User: The target is a DUF2958 domain-containing protein from Bacillota: MKLITKELEKLFEKYPIGSQDGLAGKAKVIAKFFNPTGVGTWIITEGNKLENGDYEMFGYCHLGDDEMAELGYVMLSELENLKLPFGLKVERDLYMPKDCDLIQAMKTTGITPPSYMLEDYEKEQNNDNMDYDY

The starting nanobody, numbered sequentially along its chain: QVQLQESGGGLVQAGGSLRLSCAASGTTFNPDIMGWYRQAPGKQREWVAGILSDGITDYADFVKGRFTISRDNAKNTVFLQMNSLKPEDTAVYYCNRIILGNPIGQSPWGKGTQVTVSS

Modelled complex:
């Protein structure tokens, strides 16, 4: 399947690399890519289109272990060129909720968010609510 | 709901062999695609081998013909024959279903079976 659509190109323009620094679990999700053969999920929050048409992407990379999963960089070409069993390819989640944040995307994927991200997420939700009415 | 139980692990010397088994309960896994995975301490879980319901197989590059996956649909069992074992093969081994298409969730994992390869 095509991993990057015209709609996703617009989202990458809105959320270039660095644009969501400091948001952690509140960062908005552009796309979720996954390995259909079992392990491997990439929840992308930021990205830059390169001159060669590739994308440098940033997000949460979960390769089957909650404790080893981390925020990091991945190239679109790395996902497109990944050799999967039976000639399969990395897919894009077509059913991800619109306007979801990273924590929400993790929960709908069945990924356990790391404790540090959950603690900050809950504190920032409370602080945001208190700051609404200055 | 498919429940999977791995067995056949143990301690073995380098160059030795083990045969792992994965038994299904609660239902059959035909026509399911089945896979073996492994996870070493401090490393992420990785795919090892897969088998289609019709017996077509595929393998991760790091096994390089040392491992053979097979299935017995009548017994709802999948096997992993591991030959020429290396210390680097030390890990907990898991079986699971490979789900194609919709990524609504990850399949549940069993407890796995420990394989320890001594030098």
């Amino acid at each position: 399947m095509k991993l990057i659509t015209k709609e996703l190109e617009k989202l990458f323009e809105k959320y270039p690399i660095g644009s969501q620094d400091g948001l952690a679990g509140k960062a908005k999700v552009i796309a979720k890519f996954f390995n259909p053969t079992g392990v491997g999920t990439w929840i992308i929050t930021e990205g830059n289109k390169l001159e060669n048409g590739d994308y440098e992407m940033f997000g949460y990379c979960h390769l089957g272990d909650d404790e080893m999963a981390e925020l990091g960089y991945v190239m679109l070409s790395e996902l497109e060129n990944l050799k999967l069993p039976f000639g399969l390819k990395v897919e894009r989640d077509l059913y991800m909720p619109k306007d979801c944040d990273l924590i929400q995307a993790m929960k709908t994927t069945g990924i356990t968010p790391p404790s540090y991200m959950l603690e900050d997420y809950e504190k920032e939700q409370n602080n945001d609510n208190m700051d609404y009415d200055y | 709901q498919v429940q999977l139980q791995e067995s056949g692990g143990g301690l073995v010397q380098a160059g030795g062999s083990l045969r792992l088994s994965c038994a299904a309960s609660g239902t059959t896994f035909n026509p399911d695609i089945m896979g073996w995975y492994r996870q070493a301490p401090g490393k992420q879980r990785e795919w090892v081998a897969g088998i289609l319901s019709d017996g077509i197989t595929d393998y991760a590059d790091f096994v390089k013909g040392r491992f053979t996956i097979s299935r017995d649909n009548a017994k709802n069992t999948v096997f992993l024959q591991m030959n020429s074992l290396k210390p680097e093969d030390t890990a907990v081994y898991y079986c699971n279903r490979i789900i194609l298409g919709n990524p609504i969730g990850q399949s549940p994992w069993g407890k796995g079976t420990q394989v320890t390869v001594s030098s």

Reply: All structures and binding effects here are computed, not measured.

User: In the nanobody's CDR3, I98 rests on target T37, and L100 on target P36 and L88. Assume I98->V + L100->G were introduced. Is binding predicted to drop?

Reply: Yes, it's predicted to drop, and no reliable pose emerges. Both side chains shrink, probably giving up hydrophobic contact. The starting sequence remains the working design.

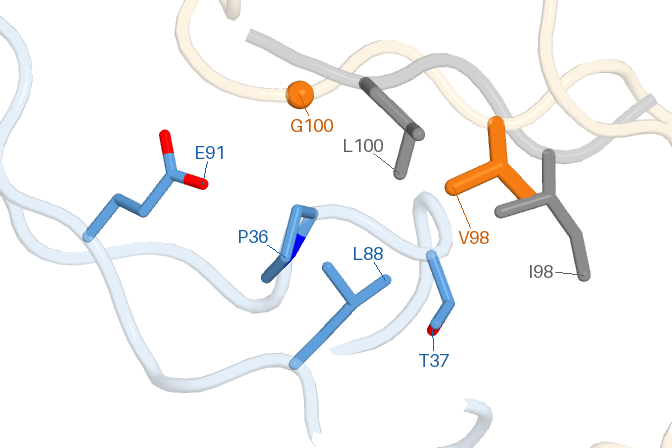
I98->V + L100->G near target P36, T37 and L88, with old side chains gray, new ones orange and target residues blue. These views use one predicted model apiece and draw its polar contacts as dashes; the description keeps to bonds found in a majority of the models.

User: Any predicted binding benefit from I98->S + I104->F + G105->Q + S107->G? In CDR3, I98 touches target T37, I104 grazes target T108, and the other two make no lasting contact.

Reply: Yes, a large predicted benefit, making this the working design. S98 hydrogen-bonds to target T37's backbone, F104 lies against target T108 and T109, and Q105 pairs backbones with T109. Binder G101 also gains a backbone bond to target P36. The added bonds plausibly anchor the loop, though no single change can take credit.

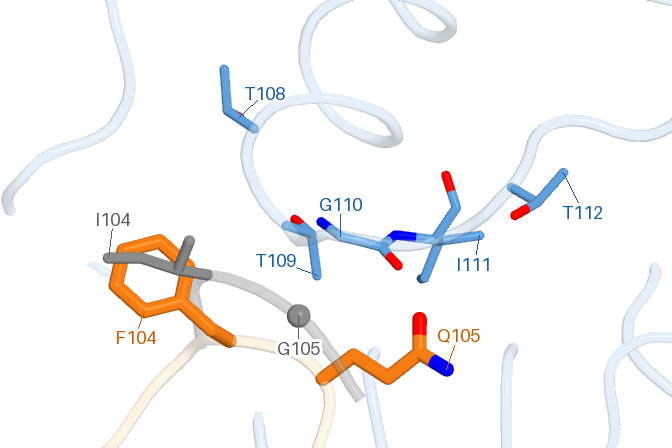
G105->Q + I104->F near target T108, T109 and G110, with the old binder laid onto the new pose.

User: Binder P103 sits on target F34 and D93, its backbone bonded to target K32. Might the P103->W variant be expected to bind more poorly?

Reply: Yes, much poorer binding is expected. Tryptophan trades those contacts for target Y95, and binder G101 loses its bond. Proline's compact, rigid ring probably holds the loop in place.

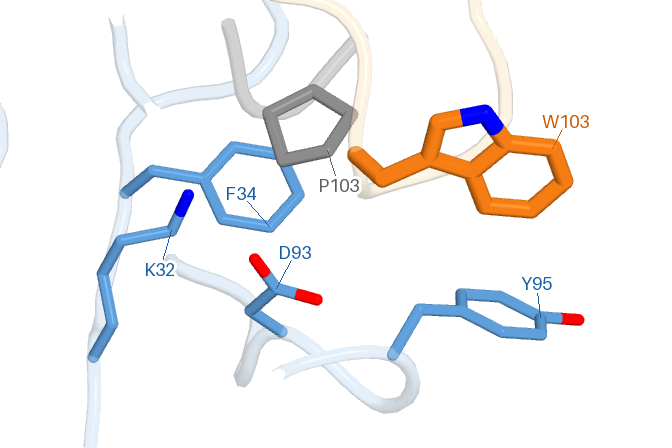
P103->W with target K32, F34, D93 and Y95.

User: In CDR2, D58 touches target F86 and hydrogen-bonds to its backbone. With D58->I, is binding predicted to drop?

Reply: Yes, sharply, and the model cannot place the binder with confidence. Isoleucine's side chain cannot hydrogen-bond, which likely explains the loss.

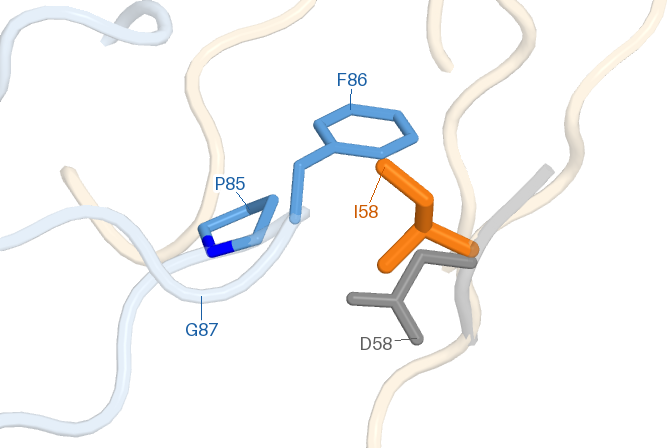
D58->I near target P85, F86 and G87, with the variant laid onto the earlier pose.

User: CDR1's I33 contacts target T37 and F86, while binder S98 bonds to T37's backbone. Any benefit from I33->L + S98->M?

Reply: None. The pair is a major predicted liability, leaving the pose uncertain. Methionine is bulkier and lacks serine's hydroxyl, but leucine could share the blame.

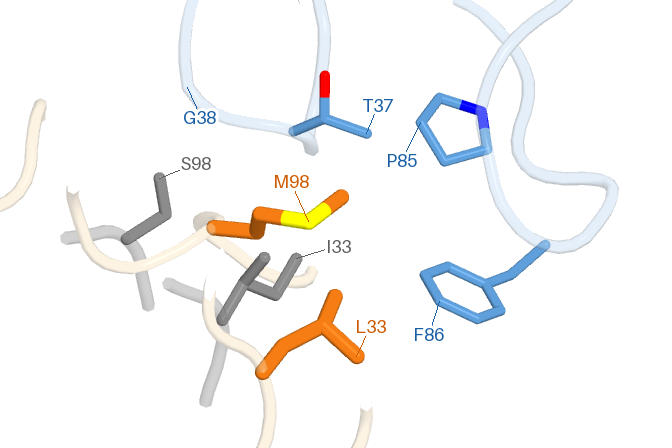
S98->M + I33->L near target T37, G38 and F86.

User: CDR2's L52 leans on target F86, and binder S98 has its bond to target T37. Might the L52->Y + S98->D variant be expected to bind more poorly?

Reply: Yes, far poorer binding is expected, with no dependable pose. Tyrosine may crowd F86, or aspartate may be unable to replace serine as a hydrogen-bond donor.

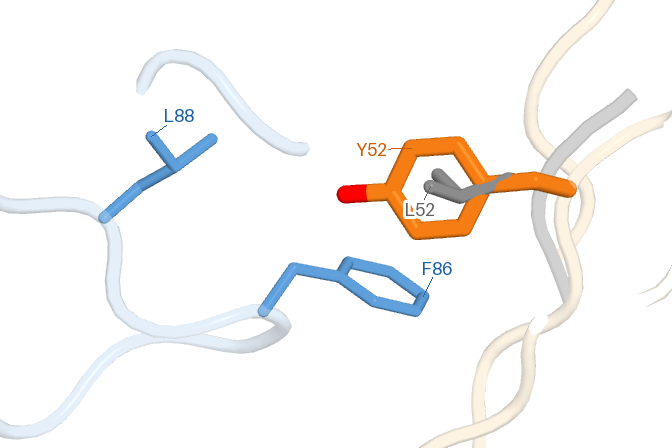
L52->Y beside target F86 and L88, with the variant laid onto the earlier pose.

User: CDR2's I56 touches target F86, and binder F104 covers target T108 and T109. Assume I56->E + F104->P. Is binding predicted to drop?

Reply: Yes, steeply. E56 still reaches F86, but the pose shifts, P104 meets target F34 instead, and binder S98 and G101 lose their bonds. Proline may bend CDR3 out of position, though glutamate's part is unresolved.

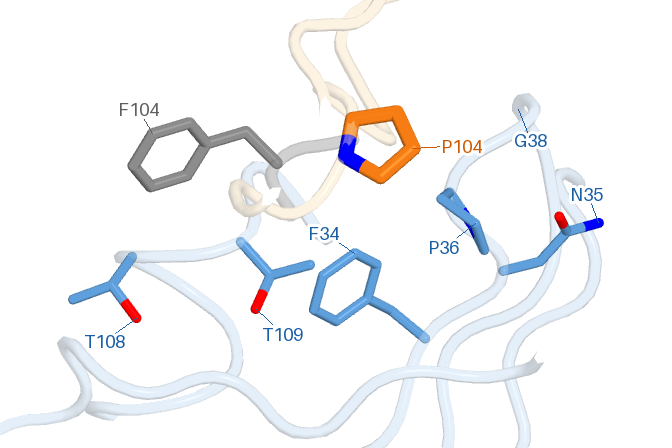
F104->P with target F34, T108 and T109.

User: Any benefit from I56->L + G101->L? Binder I56 contacts target F86, and G101 pairs backbones with target P36.

Reply: None; predicted binding is much weaker. L56 keeps its contact, but L101 only brushes target F34 and E91, and binder positions 101, 103 and 105 all lose backbone bonds. That suggests the loop needs glycine's smallness or flexibility.

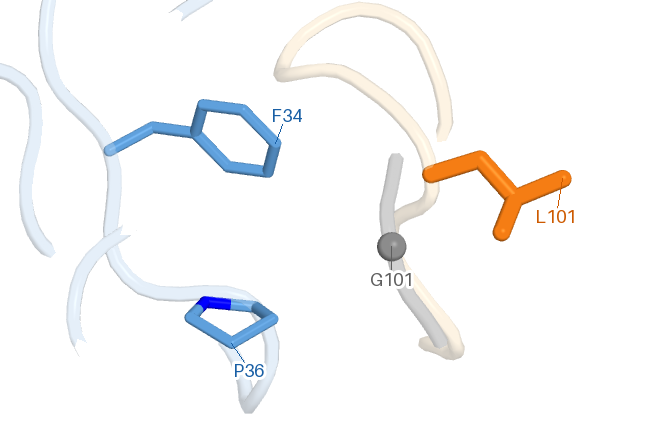
G101->L beside target F34 and P36.

User: CDR3's Q106 lies against target G38. Might Q106->P be expected to bind more poorly?

Reply: No; it is predicted to bind better, and it becomes the working design. Proline touches both G38 and target V39, probably adding hydrophobic contact while stiffening the loop.

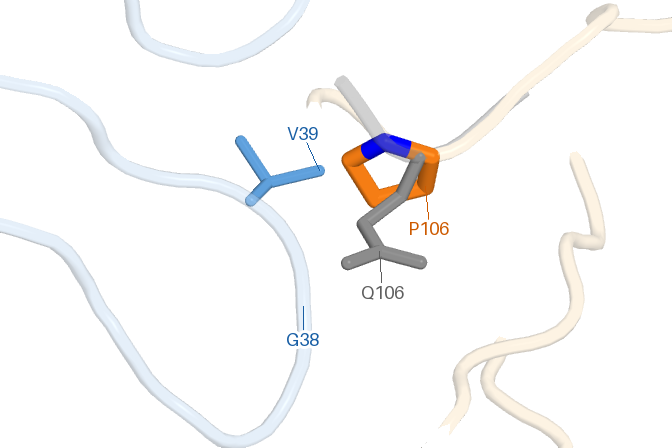
Q106->P with target G38 and V39.

User: Binder I33 contacts target T37 and F86, I56 rests on F86, T57 skims it, and N102 skims target F34, N35 and P36. With I33->L + I56->D + T57->P + N102->I, is binding predicted to drop?

Reply: Yes, heavily. L33 keeps both contacts, but D56 and P57 hardly reach F86, and I102 only grazes F34. Binder G101 and P103 lose their backbone bonds, so CDR3 seems unseated, though the culprit is unclear.

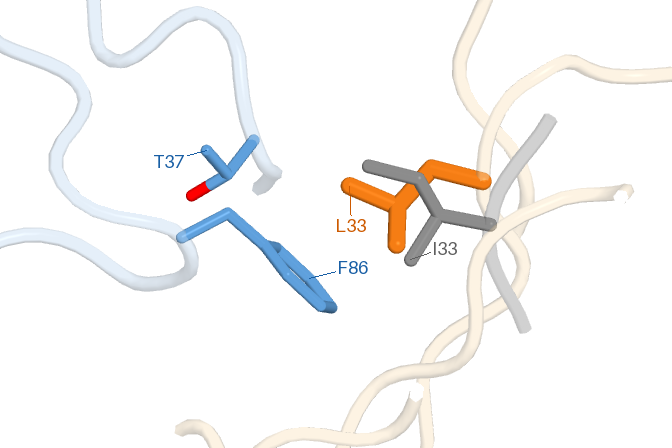
I33->L with target T37 and F86.

User: Any benefit from I56->T alone, where the isoleucine meets target F86?

Reply: No predicted benefit, no harm, and I56 stays. Threonine still touches F86, so a smaller branched side chain apparently suffices.

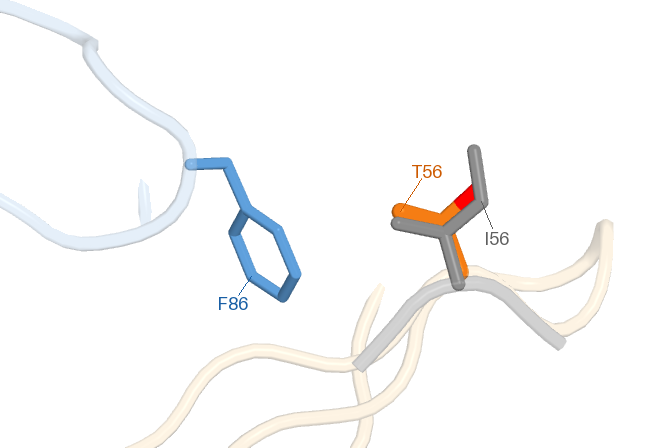
I56->T beside target F86.

User: Might P103->Y be expected to bind more poorly? The proline holds target K32, F34 and D93.

Reply: Yes, considerably poorer binding is expected. The pose moves, tyrosine lands on target M1 and L94, and binder S98 bonds to target P36 rather than T37. As with tryptophan, a large aromatic seems unable to occupy proline's spot.

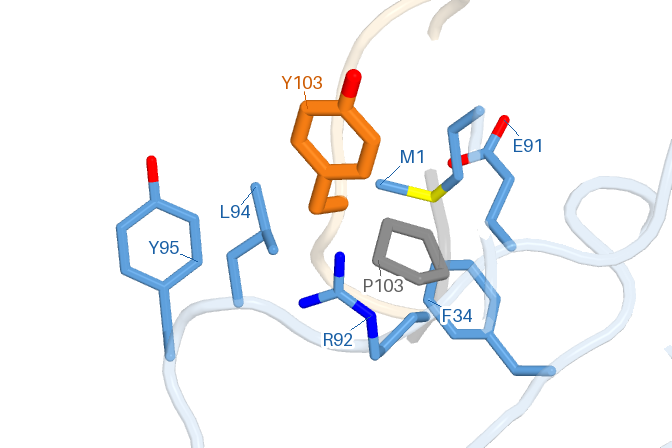
P103->Y with target M1, F34 and L94, with the old binder laid onto the new pose.

User: Binder L52 rests on target F86. Assume L52->V. Is binding predicted to drop?

Reply: No, it's predicted to stay about level, and L52 is retained. Valine preserves the contact, suggesting a modest hydrophobic group is enough.

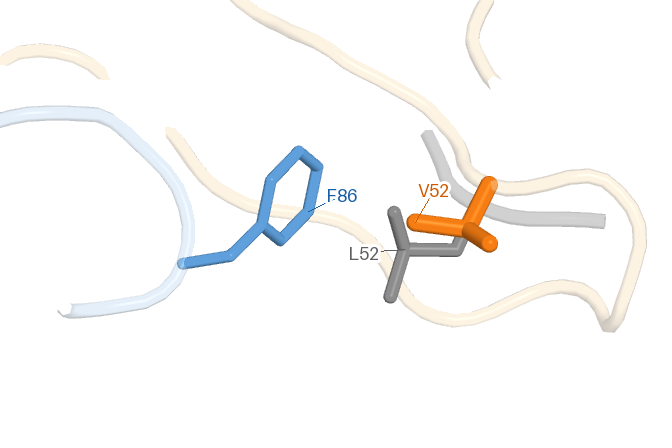
L52->V beside target F86.

User: Any benefit from N102->D + F104->I? Binder N102 grazes target F34, N35 and P36, and F104 lies on target T108 and T109.

Reply: Yes, a predicted benefit, so this is now the working design. Both new residues touch the target only lightly, but binder Q105 gains a bond to target G40's backbone and contact with target T41. The pair may let that glutamine settle better.

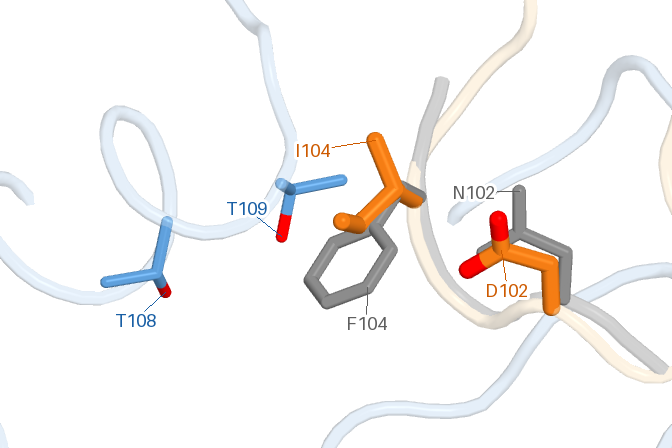
F104->I + N102->D near target T108 and T109.

User: Might the G50->T + S98->P + D102->G + I104->F variant be expected to bind more poorly? CDR2's G50 skims target F86, S98 bonds to target T37, D102 brushes target F34 and P36, and I104 brushes target T108 and T109.

Reply: Yes, it is predicted to bind far more poorly, and no convincing pose appears. F104 was tolerated in earlier rounds, so suspicion falls on the other changes, including the loss of serine's hydroxyl.

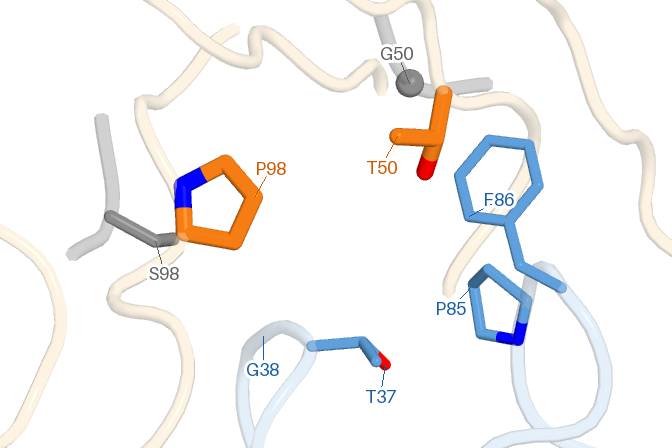
S98->P + G50->T near target T37, G38 and F86.

User: Binder D58 bonds to target F86, and P103 engages target K32, F34 and D93. With D58->M + P103->W, is binding predicted to drop?

Reply: Yes, greatly, and the placement becomes unreliable. Tryptophan was already harmful alone, and methionine probably forfeits aspartate's bond.

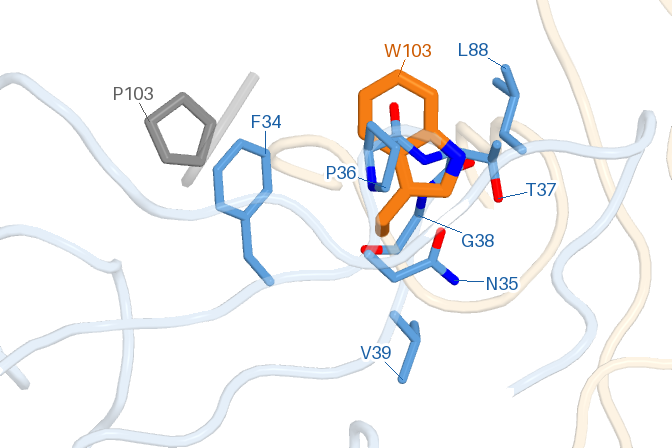
P103->W near target F34, P36 and L88, with the variant laid onto the earlier pose.

User: Which design comes out best?

Reply: The one carrying I98->S + N102->D + G105->Q + Q106->P + S107->G, with position 104 back to isoleucine. It has a confidently modelled interface and far better predicted binding than the start: QVQLQESGGGLVQAGGSLRLSCAASGTTFNPDIMGWYRQAPGKQREWVAGILSDGITDYADFVKGRFTISRDNAKNTVFLQMNSLKPEDTAVYYCNRSILGDPIQPGPWGKGTQVTVSS

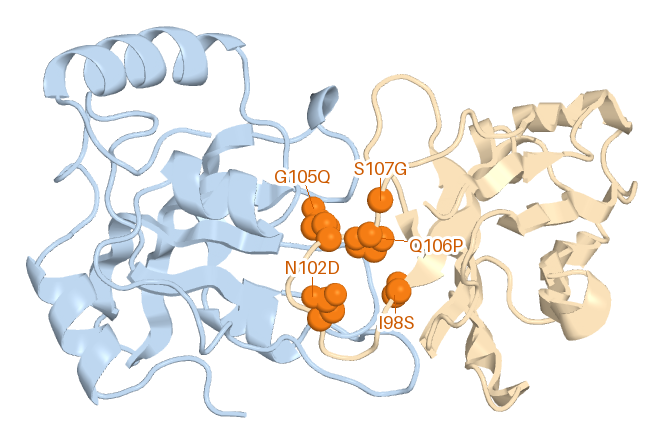
The final complex, target pale blue and binder pale orange, with side chains that differ from the start as orange spheres.

User: What does this target want from a binder?

Reply: The predictions favor a CDR3 fitted closely to the target's P36 to G40 loop: a small hydrogen-bond donor at 98, glycine at 101, and prolines at 103 and 106. Glutamine at 105 bonds to target G40, H62 and T109, while 104 accommodates isoleucine or phenylalanine.

Around target F86, they favor aspartate at binder 58 and modest side chains at 33, 52 and 56, with valine tolerated at 52 and threonine at 56. The framework contributes too, though it was never varied: Y37 and W109 meet target V39, W47 meets target P85, and Q39, Q44 and R45 bond to target D65, M68 and G64.

They disfavor large aromatics at 103 and hydrophobic replacements at 58. Replacing S98, enlarging G101 or putting proline at 104 also looks risky, although those changes only ever came with others.